Side-chain changes in a nanobody directed at an OmpR/PhoB-type domain

The starting design was a nanobody (VHH) of 115 residues that had no well-defined position on its target, an OmpR/PhoB-type domain-containing protein from Candidatus Pelagibacterales. All structures and binding outcomes described here were predicted by computation, and none was measured in an assay.

The target sequence, possibly a single domain of the protein, was: MVSLLARYKFKKSSFINLRGYTIDKNKRRIKKNNLILQLTEKEINFLILFSQNNQPLSRNFILKNVWNYSSKSDTHTVETHIHRLRKKFLEKFKDSNFIKNNDKGYYI

The starting nanobody sequence was: QVQLQESGGGLVQPGGSLRLSCAASGSISSFDWMGWYRQPPGKQREWVATILKGGKTYYADSVKGRFAISRDNAKNTVYLQMNDLKPEDTAVYYCNATNPFRESWGQGTQVTVSS

Co-folded model of the target and the binder:
């Protein structure tokens, strides 16, 4: 078990390690080796949500937790942002398999 | 809803070549990119190659230099030319097409590379 002090230090860290990438929350960047990808506010919040969960996340769960959406309209907001993020990972890191999906939702 | 059908798989010796085709039941011009994935026996599906709407291509490191993805918009078909095939290329190959609102997958075609 990690000591109580070490746990508090990890919780205050501005960096997250996720699948071999380093996420800088304060600068909203994700890095691997010498490559850096700048992220939007929603993109970084999406990745933080996945770092806190180890099972597929539904579209509605993501929409609620990242966008705090209460509108009746279906805007395809989650799908559009994931699509754009997938393209960024493919182009910058040559990684087309970072965000996956199945019938239960999206996962990393 | 566009349906995708792969063809061109089969049994080939190491060092051989195969050309896979992915025929769409409708226009492929509405997709932002199309690509190929493969599932080796007992493993998870892995990415192989992608072609963007503008024609730029990307490849997994394991196939770069041996495989070439191309498309023919008039025939609504995407191709995967596979050269210098190796036993580790044995897998079911799936075609995929994507835009923000639609993701389509084919049923797959078996490629077996065996001496």
């Amino acid at each position: 078990m990690v000591s109580l002090l070490a746990r508090y230090k990890f919780k205050k860290s501005s960096f997250i390690n996720l699948r071999g990438y380093t996420i800088d929350k304060n600068k909203r960047r994700i890095k691997k080796n010498n490559l850096i990808l700048q992220l939007t506010e929603k993109e970084i919040n999406f990745l933080i949500l996945f770092s806190q969960n180890n099972q597929p996340l539904s579209r509605n769960f993501i929409l609620k937790n990242v966008w705090n959406y209460s509108s009746k309209s279906d805007t395809h907001t989650v799908e559009t942002h994931i699509h754009r993020l997938r393209k960024k990972f493919l182009e910058k890191f040559k990684d087309s398999n970072f965000i996956k999906n199945n019938d239960k939702g999206y996962y990393i | 809803q566009v349906q995708l059908q792969e063809s061109g798989g089969g049994l080939v010796q190491p060092g051989g070549s195969l050309r896979l085709s992915c025929a769409a039941s409708g226009s492929i011009s509405s997709f932002d990119w199309m690509g190929w994935y493969r599932q080796p026996p007992g493993k998870q599906r892995e990415w192989v190659a992608t072609i963007l709407k503008g024609g730029k291509t990307y490849y997994a490191d394991s196939v770069k230099g041996r495989f070439a993805i191309s498309r023919d918009n008039a025939k609504n078909t995407v191709y995967l030319q596979m050269n210098d095939l190796k036993p580790e290329d044995t897998a079911v190959y799936y075609c995929n097409a994507t835009n923000p609102f639609r993701e389509s997958w084919g049923q797959g075609t078996q490629v077996t590379v065996s001496s």

Residues are numbered sequentially along each chain, not by an antibody scheme. Each mutant was made from, and compared with, the best design up to that point, called the parent.

The change N99G, in CDR3, was predicted to leave binding about the same. Glycine removed an amide side chain and allowed the backbone more freedom, but the nanobody still had no settled position, so no contacts could be compared. The starting design remained the parent.

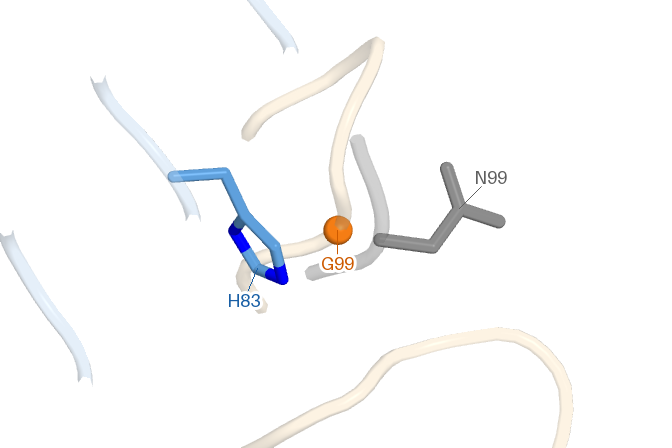
N99G beside target H83, with the old side chain in gray, the new residue in orange and target residues in blue. Here and below, any dashes link polar atoms that lie close in one sampled model; only those that persist from model to model count as bonds in the text.

With W33I in CDR1, the nanobody was predicted to bind worse. A broad indole ring gave way to a smaller, branched side chain. That may have removed useful packing surface, although neither design was placed reliably enough to show it.

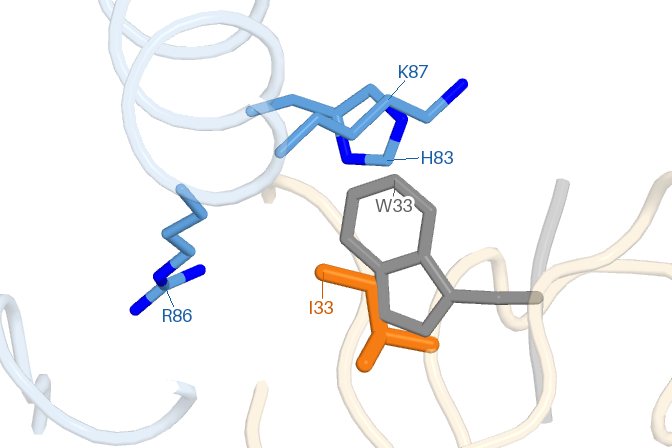
W33I, shown with target H83, R86 and K87.

N99S was predicted to be harmless but of no benefit. The small hydroxyl side chain left the placement as uncertain as glycine had, which suggested that the asparagine was neither an anchor nor the main obstacle to docking.

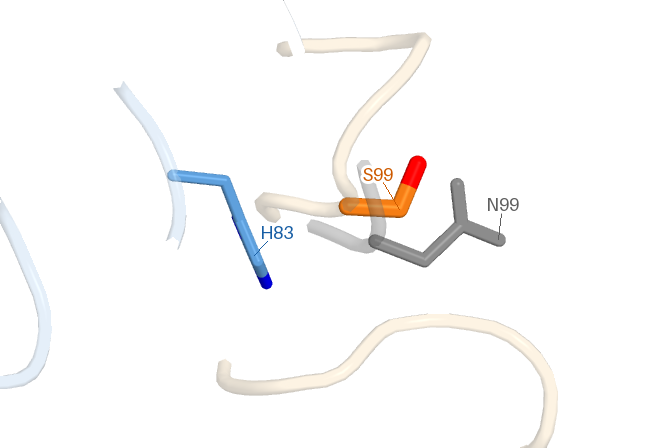
N99S, shown with target H83.

The modelled interaction got weaker with D32Y/W33H/N99S. CDR1 exchanged an acid for an aromatic ring and its tryptophan for a smaller, more polar histidine, and no clear binding mode emerged. Because N99S alone had been neutral, the CDR1 changes were the likelier cause, but they could not be separated.

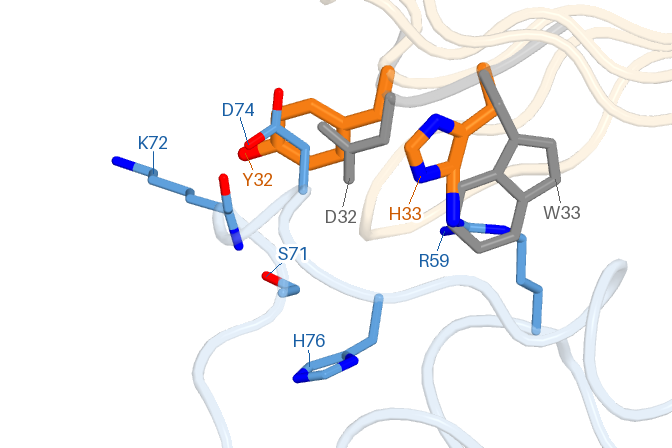
W33H and D32Y with target R59, S71, K72, D74 and H76, the parent laid onto the mutant's pose.

T98W was predicted to impair binding. It put a very large side chain in place of a small one near the start of CDR3, where it could have disturbed the loop. With docking uncertain before and after, no contact explained the loss.

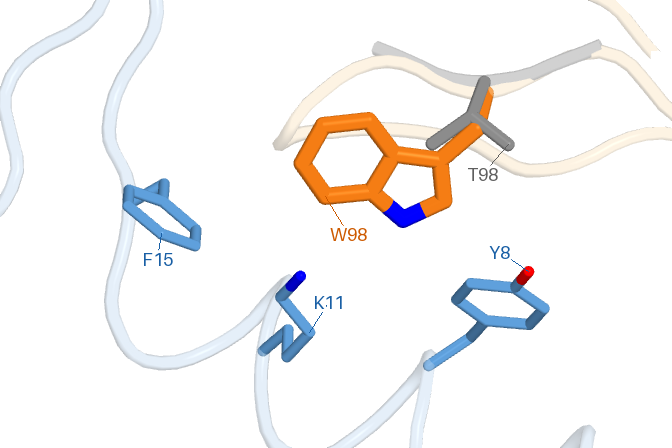
T98W with target Y8, K11 and F15, the parent laid onto the mutant's pose.

The mutant D32E/Y58R/E103D was also predicted to bind worse. It lengthened an acid in CDR1, shortened one in CDR3 and introduced a positive charge in CDR2. The nanobody again found no definite site, and the loss could not be assigned to any one change.

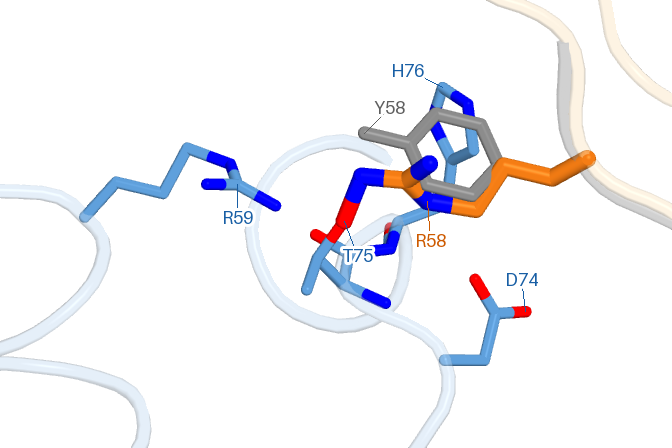
Y58R with target R59, D74, T75 and H76, the parent superposed on the mutant's pose.

Together, D32N/W33E/T50W were predicted to be harmful. The negative charge in CDR1 moved along by one residue, replacing the tryptophan, while CDR2 gained a bulky ring. The placement stayed unresolved, although the result agreed with the earlier losses on replacing the nanobody's W33.

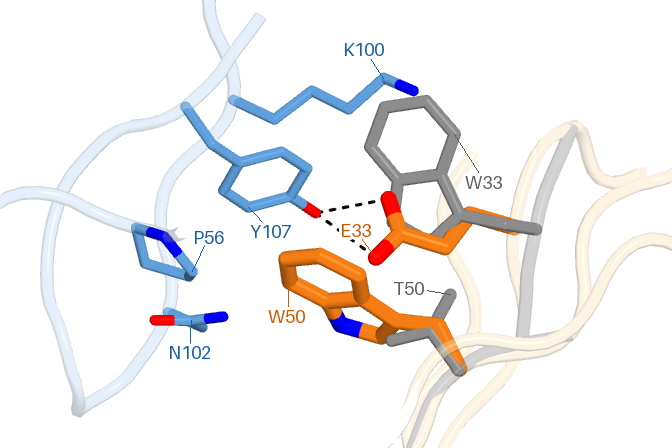
W33E and T50W with target P56, K100, N102 and Y107, the parent superposed on the mutant's pose.

F101W left the modelled interaction essentially unchanged. Enlarging this aromatic side chain in CDR3 did not settle the nanobody on the target, and the starting design was still the parent.

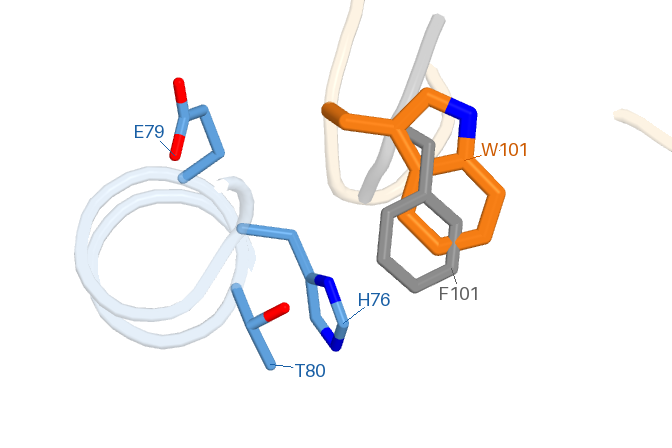
F101W, shown with target H76, E79 and T80.

With Y58I in CDR2, the nanobody was predicted to bind far better, and this mutant became the parent. It now took up a defined position, in which its I58 lay against E91 on a target helix. Although glutamate ends in a charge, its methylene groups offer a surface for a nonpolar neighbour. That contact seemed too modest to explain so large a gain, and the compact isoleucine may also have let CDR2 fit the helix in a way that the longer tyrosine hindered.

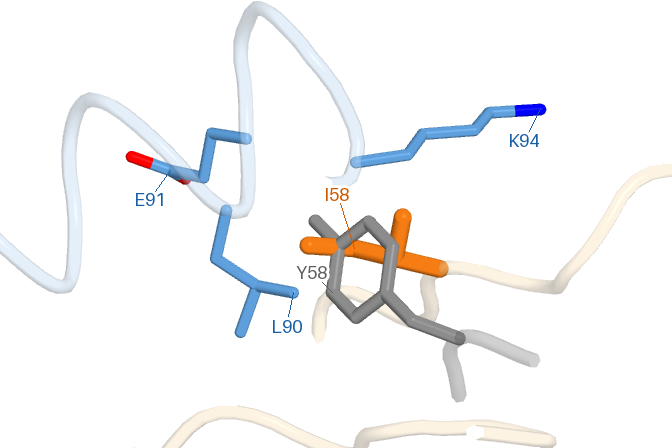
Y58I, shown with target L90, E91 and K94.

L52F, also in CDR2, was predicted to improve binding and was carried forward with Y58I. The leucine had rested only on target E91, whereas the phenylalanine covered K87, L90 and E91. These residues lie close together on the helix, and a flat ring plausibly suited the surface formed by a leucine and the aliphatic stems of two charged residues.

The surrounding contacts shifted as well. The nanobody's I58 moved from target E91 to L90, its W33 also reached L90, and the backbone of its N99 gained a hydrogen bond to target H83. The benefit may therefore have come partly from nonpolar side chains closing around L90.

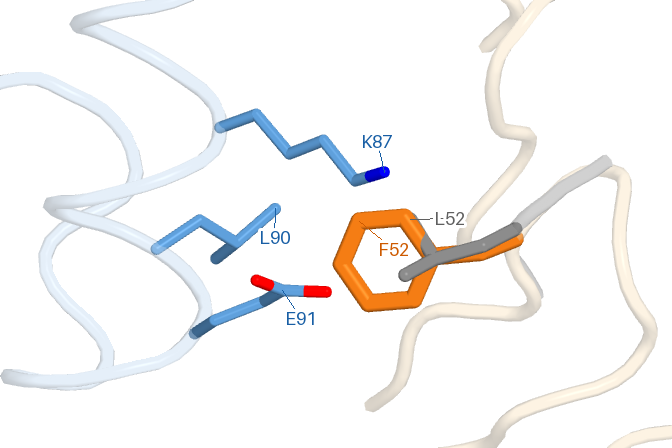
L52F, shown with target K87, L90 and E91.

The modelled interaction became far weaker with D32V. In the parent, this CDR1 aspartate lay against target H83 and formed a hydrogen bond with it. The valine side chain could make no such bond, and the mutant lost its defined position altogether. As the change was made alone, it gave direct evidence that D32 mattered, probably as a polar anchor for the histidine.

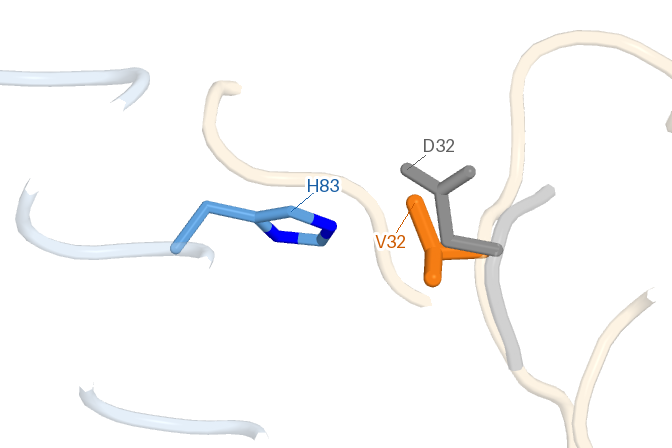
D32V with target H83, the mutant laid onto the parent's pose.

T98Q/N99R/F101L, all in CDR3, was predicted to be helpful, and the three changes passed into the parent. The contacts did not explain the gain. Glutamine at position 98 only grazed target H83, as threonine had. Arginine at 99 also just brushed H83, without the backbone hydrogen bond that asparagine had made, and leucine at 101 lay against target H76 and E79, as phenylalanine had. No single change could be credited, but in this combination neither that hydrogen bond nor an aromatic ring at 101 appeared necessary.

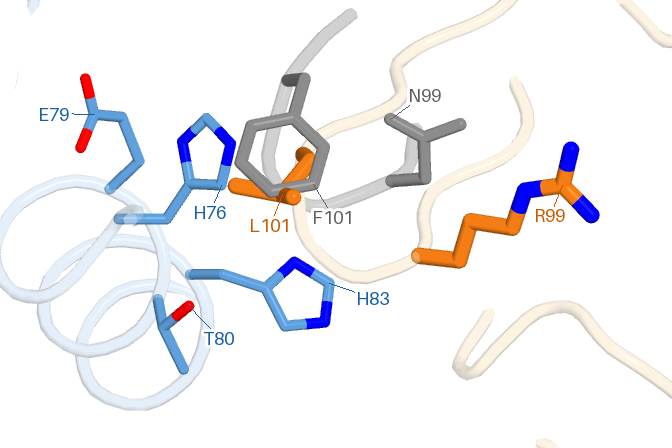
F101L and N99R, shown with target H76, E79, T80 and H83.

The reversion I58Y was predicted to impair binding severely and was not kept. Isoleucine had been in contact with target L90, whereas the restored tyrosine lay on E91. The salt bridge between the nanobody's K56 and target E91 was lost, as was the hydrogen bond from the backbone of its Y59 to target K94. The larger ring thus seemed to give up the nonpolar contact and unseat its polar neighbours. Isoleucine had now been strongly favored over tyrosine in two different backgrounds.

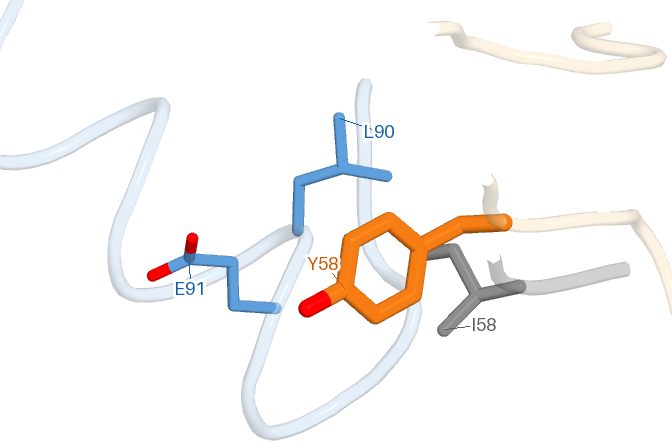
I58Y, shown with target L90 and E91.

The mutant W33V/F52Y/I58Y was predicted to bind far worse. In the parent, W33 spread across target H83, R86, K87 and L90, F52 covered K87, L90 and E91, and I58 met L90. With all three replaced, the nanobody could no longer be placed reliably. Valine could hardly span the surface that tryptophan had covered, but I58Y alone had already caused a large loss, so the cost of the other two changes remained unknown.

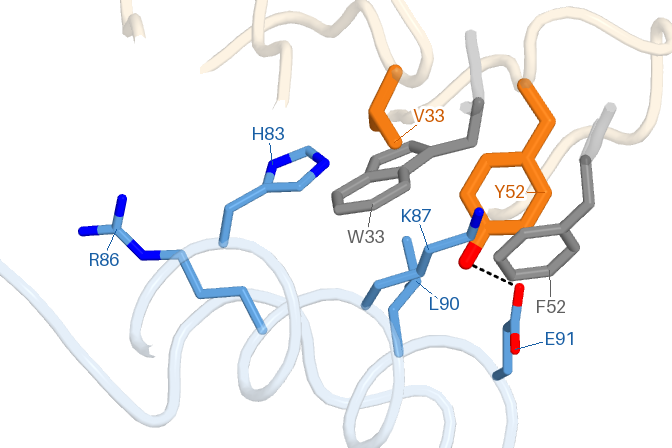
F52Y and W33V, shown with target H83, R86, K87, L90 and E91.

M34V/F52L/L101F made the modelled interaction much weaker. The nanobody's residue 34 had no consistent contact with the target in either form, and residue 101 met target H76 and E79 as either leucine or phenylalanine. The clearest difference was at position 52, where leucine kept target E91 but lost K87 and L90, while the nanobody's I58 picked up contacts with E91 and K94. Loss of the ring was a likely contributor, given the earlier gain from L52F alone. An effect of M34V on the fold, or of L101F on CDR3, could not be excluded.

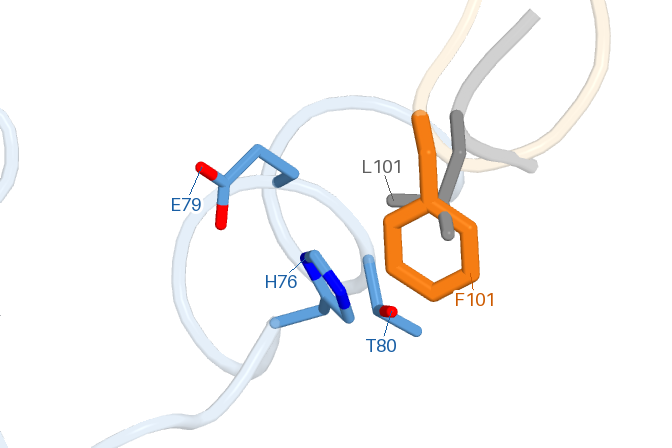
L101F, shown with target H76, E79 and T80.

T57L was predicted to be harmless, with no gain, and the parent was retained. Although this CDR2 position lay between the interface residues K56 and I58, neither threonine nor leucine made a lasting contact with the target. The added nonpolar surface apparently had nothing to meet.

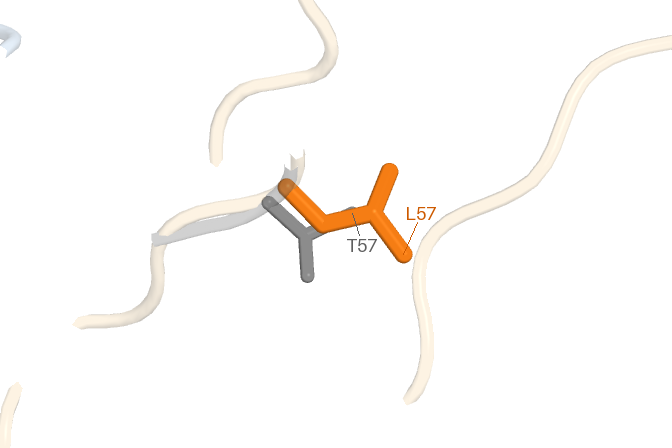
T57L, with no target residue close enough to be drawn.

D32N/F52Y/P100Y was predicted to be very harmful. In the parent, D32 and P100 both touched target H83 and F52 lay over K87, L90 and E91, whereas the mutant had no dependable binding mode. Asparagine removed the charge from the histidine's hydrogen-bond partner, tyrosine at 52 added a hydroxyl to a packed ring, and tyrosine at 100 replaced a rigid proline with a bulky residue. Any of these could have contributed, and none was tested alone.

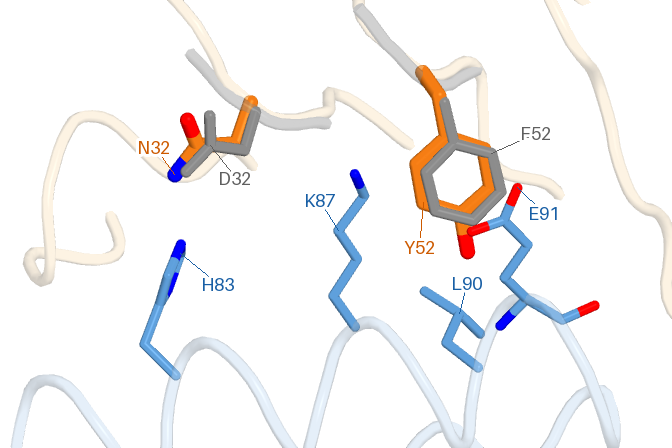
F52Y and D32N with target H83, K87, L90 and E91, the mutant laid onto the parent's pose.

The best design overall carried L52F/Y58I/T98Q/N99R/F101L. It was predicted to bind far better than the starting design, and its interface was modelled with moderate confidence.

Its sequence was: QVQLQESGGGLVQPGGSLRLSCAASGSISSFDWMGWYRQPPGKQREWVATIFKGGKTIYADSVKGRFAISRDNAKNTVYLQMNDLKPEDTAVYYCNAQRPLRESWGQGTQVTVSS

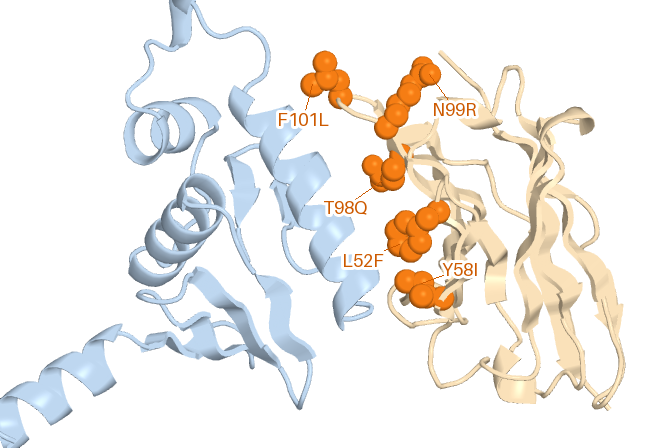
The whole final complex, with the target in pale blue, the nanobody in pale orange and the side chains that differ from the start as orange spheres.

Taken together, the predictions favored a binder that covered the target's helical face from H83 to E91 and gathered nonpolar side chains around L90. The best-supported choices were a compact, branched isoleucine at binder position 58 and a phenylalanine ring at 52. A broad tryptophan at 33 bridged target H83 and L90, and the binder's T50 and framework W47 completed that patch. W47 also reached target K94 and, with the binder's Y37, S96, although these framework residues were never varied.

Around this centre, the predictions favored an aspartate at binder position 32 to hydrogen-bond with target H83, with P100 resting on the same histidine. At the other end, the binder's K56 paired with target E91, while its D61 and the backbone of its Y59 held target K94, despite the like charge of the binder's K64 nearby. Leucine at 101 sufficed to cover target H76 and E79, and positions 57 and 99 appeared tolerant of the residues tried. The predictions disfavored tyrosine at 58, valine at 32 and the smaller leucine at 52, and every mutant that replaced the tryptophan at 33 was predicted to bind worse.